Editing a nanobody against a bacterial cupin domain

An aspartate in a loop was the only charged residue at this site, which otherwise consisted mostly of small or aliphatic side chains and exposed backbone. It belonged to the target, a bacterial cupin type-2 domain-containing protein, and the binder was a nanobody of 112 residues. All structures and outcomes described here were computed, and none was tested in the laboratory.

Target sequence: MLTKFALADEAAGLTEFWSQRVLAAANGNLLKVAKGTRSTHWHSHDDQDETFVLLYGRMTIQLRDGDVPLTPGDLLVIPRGVEHCPRVDGDEAHFLLIGPDVTSTAAGGKPDWSALPADDGAAQAGA

Starting nanobody: EVQLVESGGGLVQAGGSLRLSCVASGITVEEDVLAWYRQPPGNERDWVATIVKDSIDYADSVKGRFTVSRDNAKNTLYLQMNSLEPEDTATYYCWDILNDIWGQGTLVTVSS

Predicted complex (target, then binder):
């Protein structure tokens, strides 16, 4: 049986920022949704090209040689080794990620650049 | 603590079959994102298959010959390997992608 995913609903149901939820696997890639707020640190992924599709909100993918603003429906492929720093240009943004690995998780694994202090988030009421 | 333990490897003749097991603790295999990888002698690890819930993805080289399944009651991931070929010789690992934890591996040797 094939499973359909409503990406907007999947992303809206997320409880942690910058934590990827894997929905499916195809052709060596994981199909993942996440939401973000504020900005990550600058980082790169040595082991994957990362396809980024904005679903909701506004986001700028900051690159060393120029920024790429995204609105819902926009797609960007970030090649492996390219440094980037996603920045949300509002309260939050929801996005689809496609690539062979998970770079952050709900359990707080993977590199520190994706983690946000949970207590600071709660203490920053209204943000 | 998350732990993955592979077993079921061994020596098998070409055309034969083996079933590998990956017993998990500290996670629920049904709710995790798990993969099988293999490392042929003297080479880097190659992706074999990934399972997330009901979605299973296979490398082209094993598609149709290998099958991934789970036994949720035993918290175990399986790799059924049929029609084995000498190029399938490798140490096979399971990988918990969400927690970034690897098992110790189990060696499969396929002889002609």
């Amino acid at each position: 049986m094939l499973t359909k995913f409503a990406l907007a609903d999947e992303a809206a149901g997320l409880t942690e920022f910058w934590s990827q939820r894997v929905l499916a696997a195809a052709n060596g890639n994981l199909l993942k949704v996440a939401k973000g707020t504020r900005s990550t640190h600058w980082h790169s992924h040595d082991d994957q090209d990362e396809t980024f599709v904005l679903l909701y909100g506004r986001m700028t993918i900051q690159l060393r040689d120029g920024d790429v603003p995204l609105t819902p429906g926009d797609l960007l492929v970030i090649p492996r080794g390219v440094e980037h720093c996603p920045r949300v240009d509002g309260d939050e943004a929801h996005f689809l990620l496609i690539g062979p690995d998970v770079t952050s998780t709900a359990a707080g694994g993977k590199p520190d650049w994706s983690a946000l202090p949970a207590d600071d988030g709660a203490a920053q009421a209204g943000a | 603590e998350v732990q993955l333990v592979e077993s079921g490897g061994g020596l098998v003749q070409a055309g034969g079959s083996l079933r590998l097991s990956c017993v998990a603790s500290g996670i629920t295999v049904e709710e995790d994102v798990l993969a099988w990888y293999r490392q042929p002698p003297g080479n880097e690890r190659d992706w074999v298959a990934t399972i997330v819930k009901d979605s299973i993805d296979y490398a082209d080289s094993v598609k149709g010959r290998f099958t991934v399944s789970r036994d949720n009651a035993k918290n175990t991931l399986y790799l059924q390997m049929n029609s084995l070929e000498p190029e399938d010789t490798a140490t096979y690992y399971c990988w918990d992608i969400l927690n970034d934890i690897w098992g110790q591996g189990t060696l499969v040797t396929v002889s002609s």

Residues are numbered sequentially along each chain, without an antibody numbering scheme. At the start, the binder's CDR2 lay along the target strand from Val22 to Ala26 and reached the turn at Asn27 and Gly28. Binder Val33 touched target Val22, framework Trp47 touched Gly28, and Ile97 in CDR3 rested on Leu30 and Val102. Each round edited the best design so far, called the reference.

Round 1 made L98S in CDR3, where the binder's leucine had only grazed target Val22, Val102 and Thr105. With this edit, the complex was predicted to form much less readily. No reliable pose emerged. Such light contacts hardly explained the size of the loss, though the leucine may have helped shape the loop.

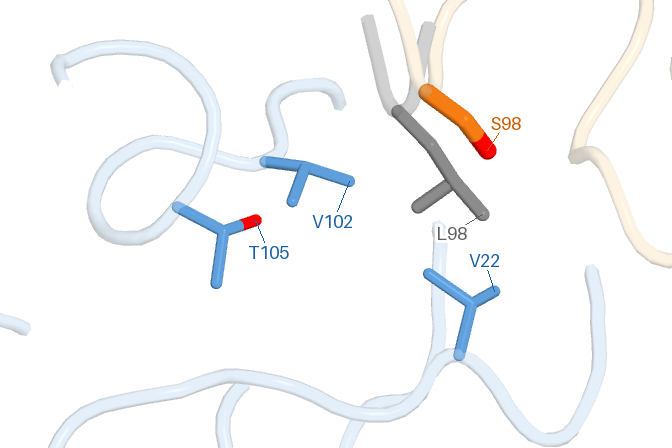
L98S near target Val22, Val102 and Thr105, with the old side chain in gray, the new one in orange and target residues in blue. The close-ups each come from a single predicted structure, whose polar contacts are dashed; a bond that most other predictions lack is treated as absent in the text.

Round 2 tried D57G in CDR2. Binder Asp57 had lain against target Ala25, Ala26 and Asn27 and hydrogen-bonded to the backbone of Asn27 and Gly28. As a result of the edit, a great deal of predicted affinity was lost. The binder found no dependable placement, probably because glycine had no side chain to accept hydrogen bonds from the turn.

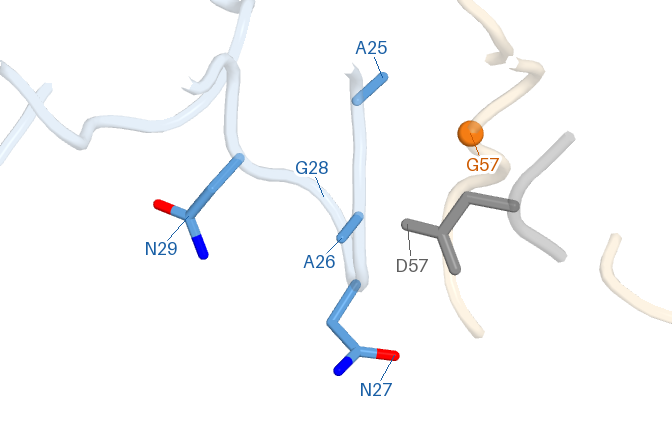
D57G beside target residues Ala25 to Asn29.

Round 3 put D57R at the same position, replacing the carboxylate at the target's turn with a long, positive side chain. Basically, this pushed modelled binding far downward. The pose was again uncertain. Arginine donates hydrogen bonds, which would make it a poor partner for backbone NH groups.

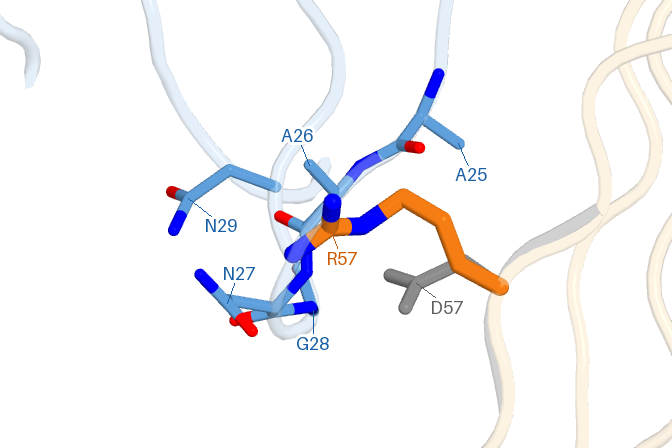
D57R, laid onto the earlier design's pose, beside target Ala25 to Asn29.

Round 4 combined V52W+S55V in CDR2. Binder Val52 had sat on target Val22 and Ala24, while Ser55 had touched Ala24 and hydrogen-bonded to the backbone of Ala25. The computed effect on binding was strongly negative, and no clear pose remained. Tryptophan may have crowded the strand, and valine could not keep the hydrogen bond, but the two effects were not separable.

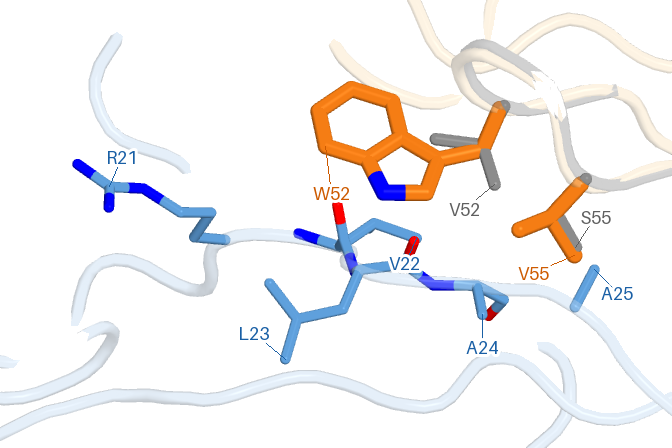
V52W+S55V, laid onto the earlier design's pose, along target Arg21 to Ala25.

Round 5 paired S55T+W95D, changing the binder's serine at target Ala24 and Ala25 and a CDR3 tryptophan that had brushed target Asp101. In predicted binding, the reference held a wide advantage. The variant could not be placed with confidence. The new aspartate may have been repelled by Asp101, or threonine's extra methyl group may have fitted poorly against the strand.

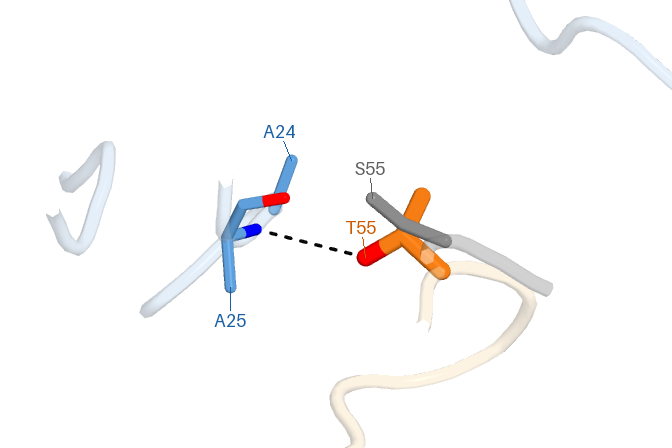
The S55T edit beside target Ala24 and Ala25.

Round 6 made S55N alone, again replacing the serine that bonded to the target's Ala25 backbone. With asparagine there, the complex was expected to form more readily, and this variant became the reference. Asn55 kept the contact with Ala24 and the hydrogen bond to Ala25. Its amide may have met the backbone at a better distance or angle, but the unchanged contacts did not explain the gain.

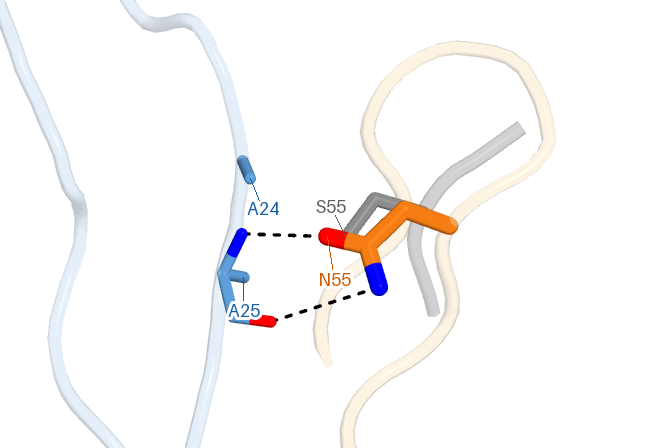
S55N beside target Ala24 and Ala25.

Round 7 tested D57L. In the new reference, binder Asp57 hydrogen-bonded to the backbone of target Ala26 as well as Asn27 and Gly28. The edit cost much of the predicted affinity and left no trustworthy pose. Leucine resembles aspartate in outline but is nonpolar, so shape alone seemed insufficient at the turn.

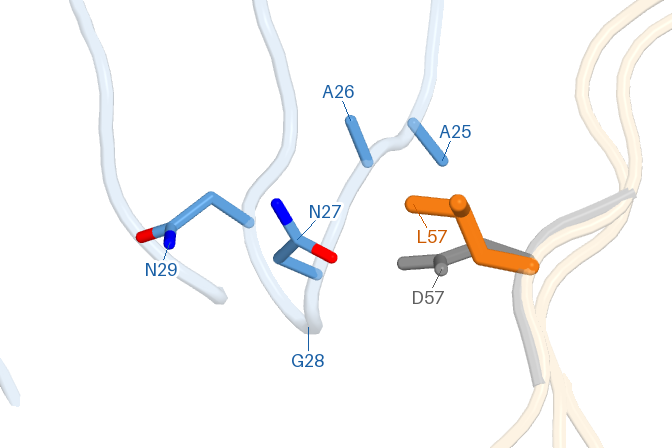
D57L, laid onto the earlier design's pose, beside target Ala25 to Asn29.

Round 8 joined V52P+L98N. Binder Val52 had covered target Val22 and Ala24, and Leu98 had lightly touched Val22, Val102, Thr105, Ala107 and Gly108. Together the edits drove computed binding sharply down, with no settled pose. Proline might have distorted CDR2, while asparagine, like serine earlier, put a polar group in place of Leu98. Either could have been responsible.

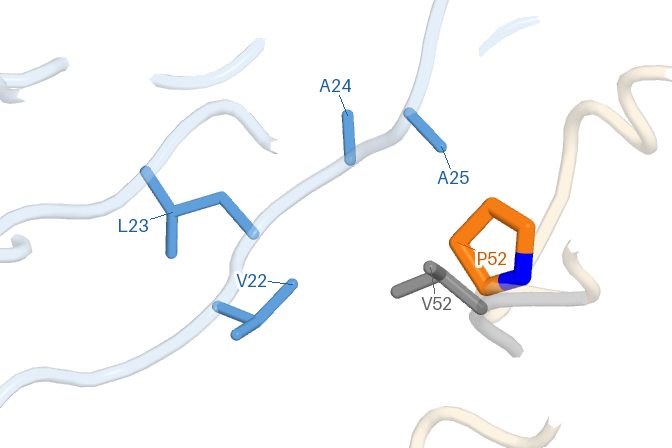
The V52P edit along target Val22 to Ala25.

Round 9 made N55L, replacing the binder asparagine that touched target Ala24 and bonded to the Ala25 backbone. The effect on predicted binding was heavily negative. No convincing complex was modelled. Leucine could not form the hydrogen bond, and its branched, nonpolar end may also have sat badly so close to the strand.

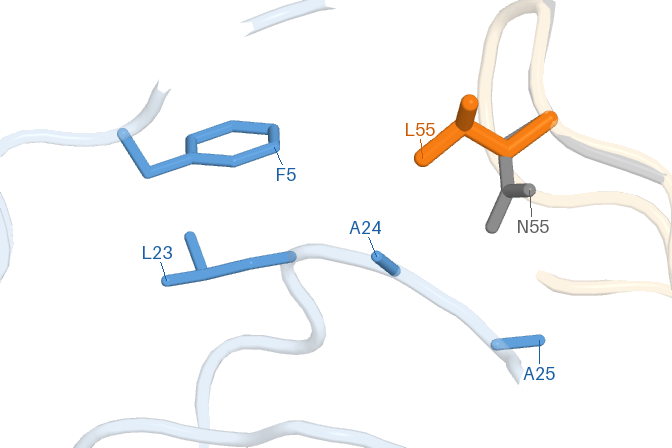
N55L, laid onto the earlier design's pose, near target Phe5 and Leu23 to Ala25.

Round 10 introduced W95R, where the binder's tryptophan had rested against target Asp101. Compared with the reference, the variant had the advantage in modelled binding, and it was carried forward. Arg95 formed a salt bridge with Asp101. A positive side chain probably suited that carboxylate better than an aromatic ring had.

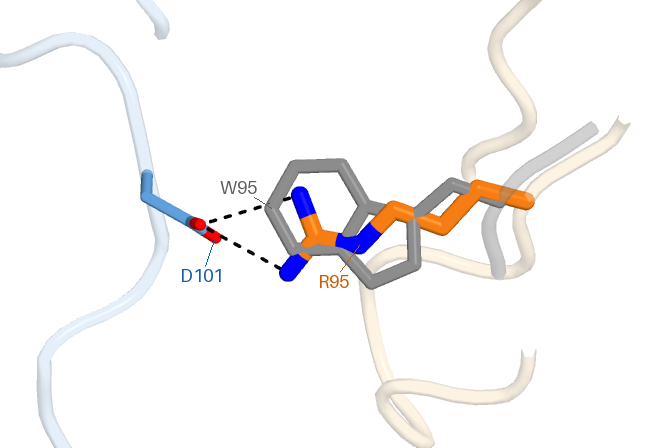
W95R opposite target Asp101.

Round 11 tried D57T on the binder aspartate that held the target backbone from Ala26 to Gly28. With threonine in its place, the complex was predicted to form far less readily, and its pose was unresolved. A short, neutral hydroxyl apparently could not substitute for a carboxylate able to accept several hydrogen bonds at once.

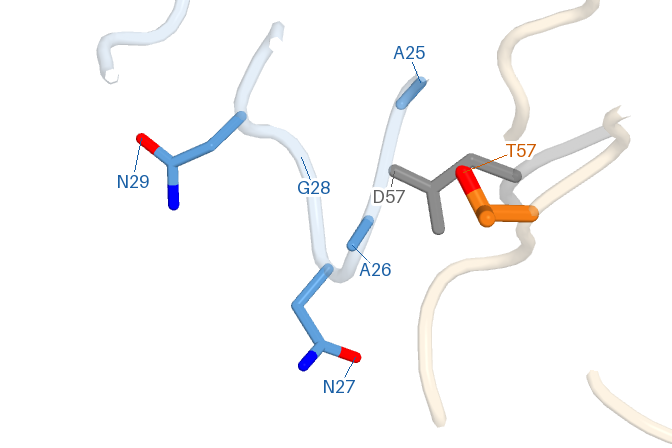
D57T beside target Ala25 to Asn29.

Round 12 combined N55Q+R95H, altering the binder's hydrogen bond to target Ala25 and its salt bridge to Asp101. As a result, predicted affinity was lost. Gln55 still bonded to the Ala25 backbone but leaned on Ala25 instead of Ala24, and His95 made no lasting contact. Histidine is shorter than arginine and mostly neutral, so the missing bridge was a plausible cause, though glutamine may have contributed.

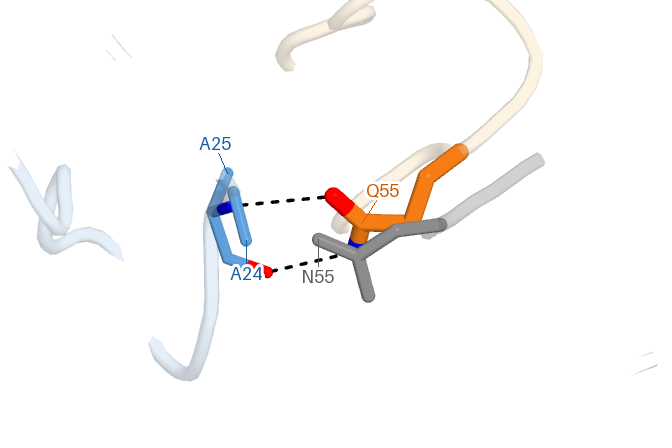
The N55Q edit beside target Ala24 and Ala25.

Round 13 made D57Q, exchanging the binder's carboxylate at the Asn27 and Gly28 turn of the target for an amide. This sent expected binding steeply downward, and no credible pose was found. Glutamine can accept hydrogen bonds, so its result suggested that the turn needed aspartate's charge, its short reach, or both.

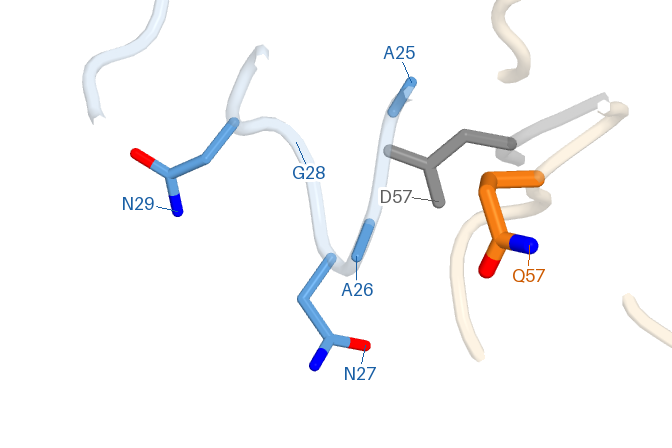
D57Q beside target Ala25 to Asn29.

Round 14 tested L98F, at a binder leucine that now only skimmed target Val22 and Val102. The predicted effect on binding was large and negative. The pose shifted, and Phe98 had no stable contact with the target. Taken with the serine result, this suggested that leucine's size and shape mattered, since hydrophobicity alone was not enough.

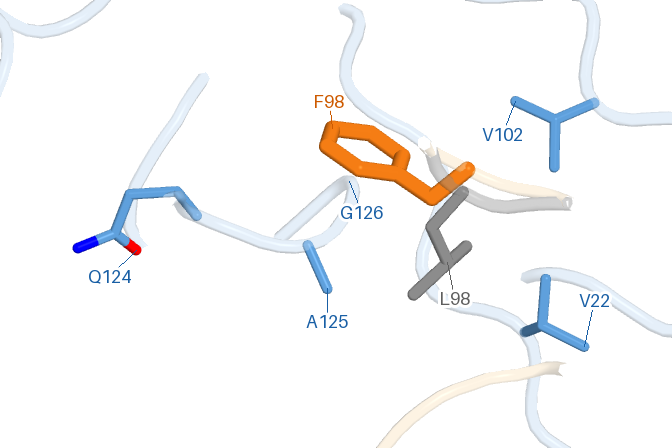
L98F with target Val22, Val102 and Gln124 to Gly126.

Round 15 paired N55M+I97Y. Binder Asn55 had touched target Ala24 and bonded to Ala25, while Ile97 had made glancing contact with Leu30, Asp101 and Val102. In computed binding, the advantage went to the reference. Met55 lay against target Phe5 and Ala24 without the hydrogen bond, and Tyr97 pressed on Leu30 and Asp101. The added packing may not have repaid the lost bond, but neither edit was isolated. A pose survived here, so leucine's result at position 55 probably involved its shape too.

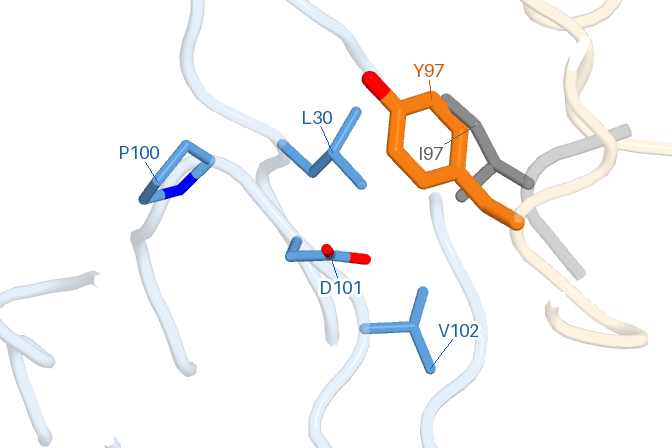
The I97Y edit near target Leu30, Pro100, Asp101 and Val102.

Round 16 made T50L+N99R. Binder Thr50 in CDR2 had touched target Ala25, and Asn99 in CDR3 had made no persistent contact. With both edits, the complex was predicted to form more readily, and the variant became the reference. Leu50 reached target Gly28 and Leu30 as well as Ala25, and Arg99 lay against Ala107. Binder Trp47 also gained contact with Asn27, and the Leu98 backbone formed a hydrogen bond with that of target Gly108. Fuller nonpolar packing and a better seated CDR3 could both have helped, so neither edit could be credited alone.

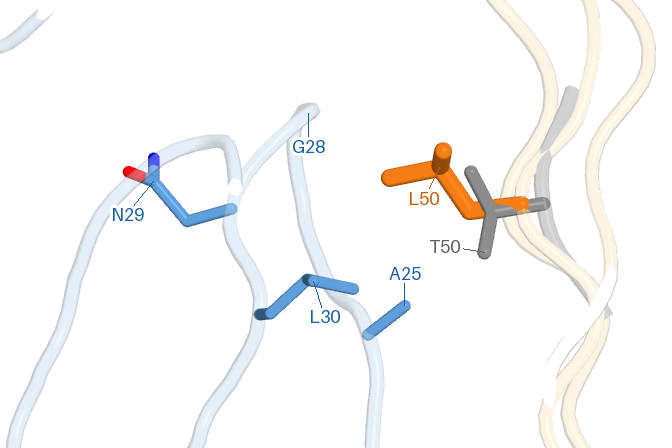
The T50L edit among target Ala25, Gly28, Asn29 and Leu30.

Round 17 combined L50I+R95M. Binder Leu50 had covered target Ala25, Gly28 and Leu30, and Arg95 had paired with Asp101. The edits brought a large loss of predicted affinity. Ile50 kept the same partners, but Met95 had no regular contact. Binder Leu98 lost its backbone hydrogen bonds to target Thr105 and Gly108, and Arg99 left Ala107. Losing the salt bridge may have loosened CDR3, although an effect of isoleucine could not be excluded.

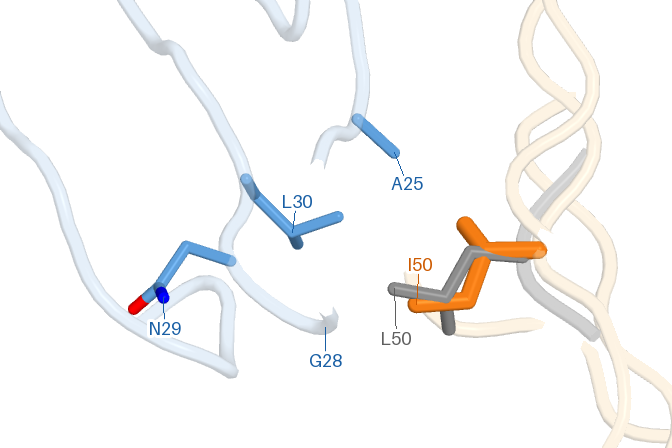
The L50I edit among target Ala25, Gly28, Asn29 and Leu30.

The best design overall came from round 16 and carried T50L+S55N+W95R+N99R. It was predicted to bind far better than the starting nanobody, with a confidently modelled interface.

Final nanobody: EVQLVESGGGLVQAGGSLRLSCVASGITVEEDVLAWYRQPPGNERDWVALIVKDNIDYADSVKGRFTVSRDNAKNTLYLQMNSLEPEDTATYYCRDILRDIWGQGTLVTVSS

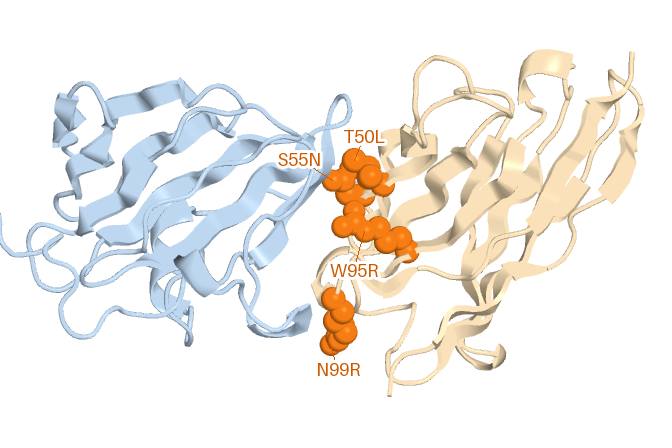
The whole final complex, with the target in pale blue, the binder in pale orange and side chains that differ from the start as orange spheres.

For this target, the predictions favored short polar side chains against the exposed backbone. Binder Asp57 suited the turn at target Asn27 and Gly28, where glycine, arginine, leucine, threonine and glutamine each left the pose uncertain. At binder position 55, asparagine was preferred to serine for bonding to target Ala25, and leucine was strongly disfavored. Opposite target Asp101, they favored Arg95, and every variant with aspartate, histidine or methionine there fell behind, though always alongside another edit.

Around these polar anchors, the predictions favored aliphatic side chains of moderate size: binder Leu50 over target Ala25, Gly28 and Leu30, Val52 on Val22 and Ala24, and Ile97 on Leu30 and Val102. That evidence, like the case for Arg99 against target Ala107, came only from paired edits, and the contacts of binder Val33 and Trp47 were never probed. The predictions also favored keeping Leu98, whose backbone bonded to target Thr105 and Gly108, and avoiding serine or phenylalanine there, however slight the leucine's contacts had first appeared.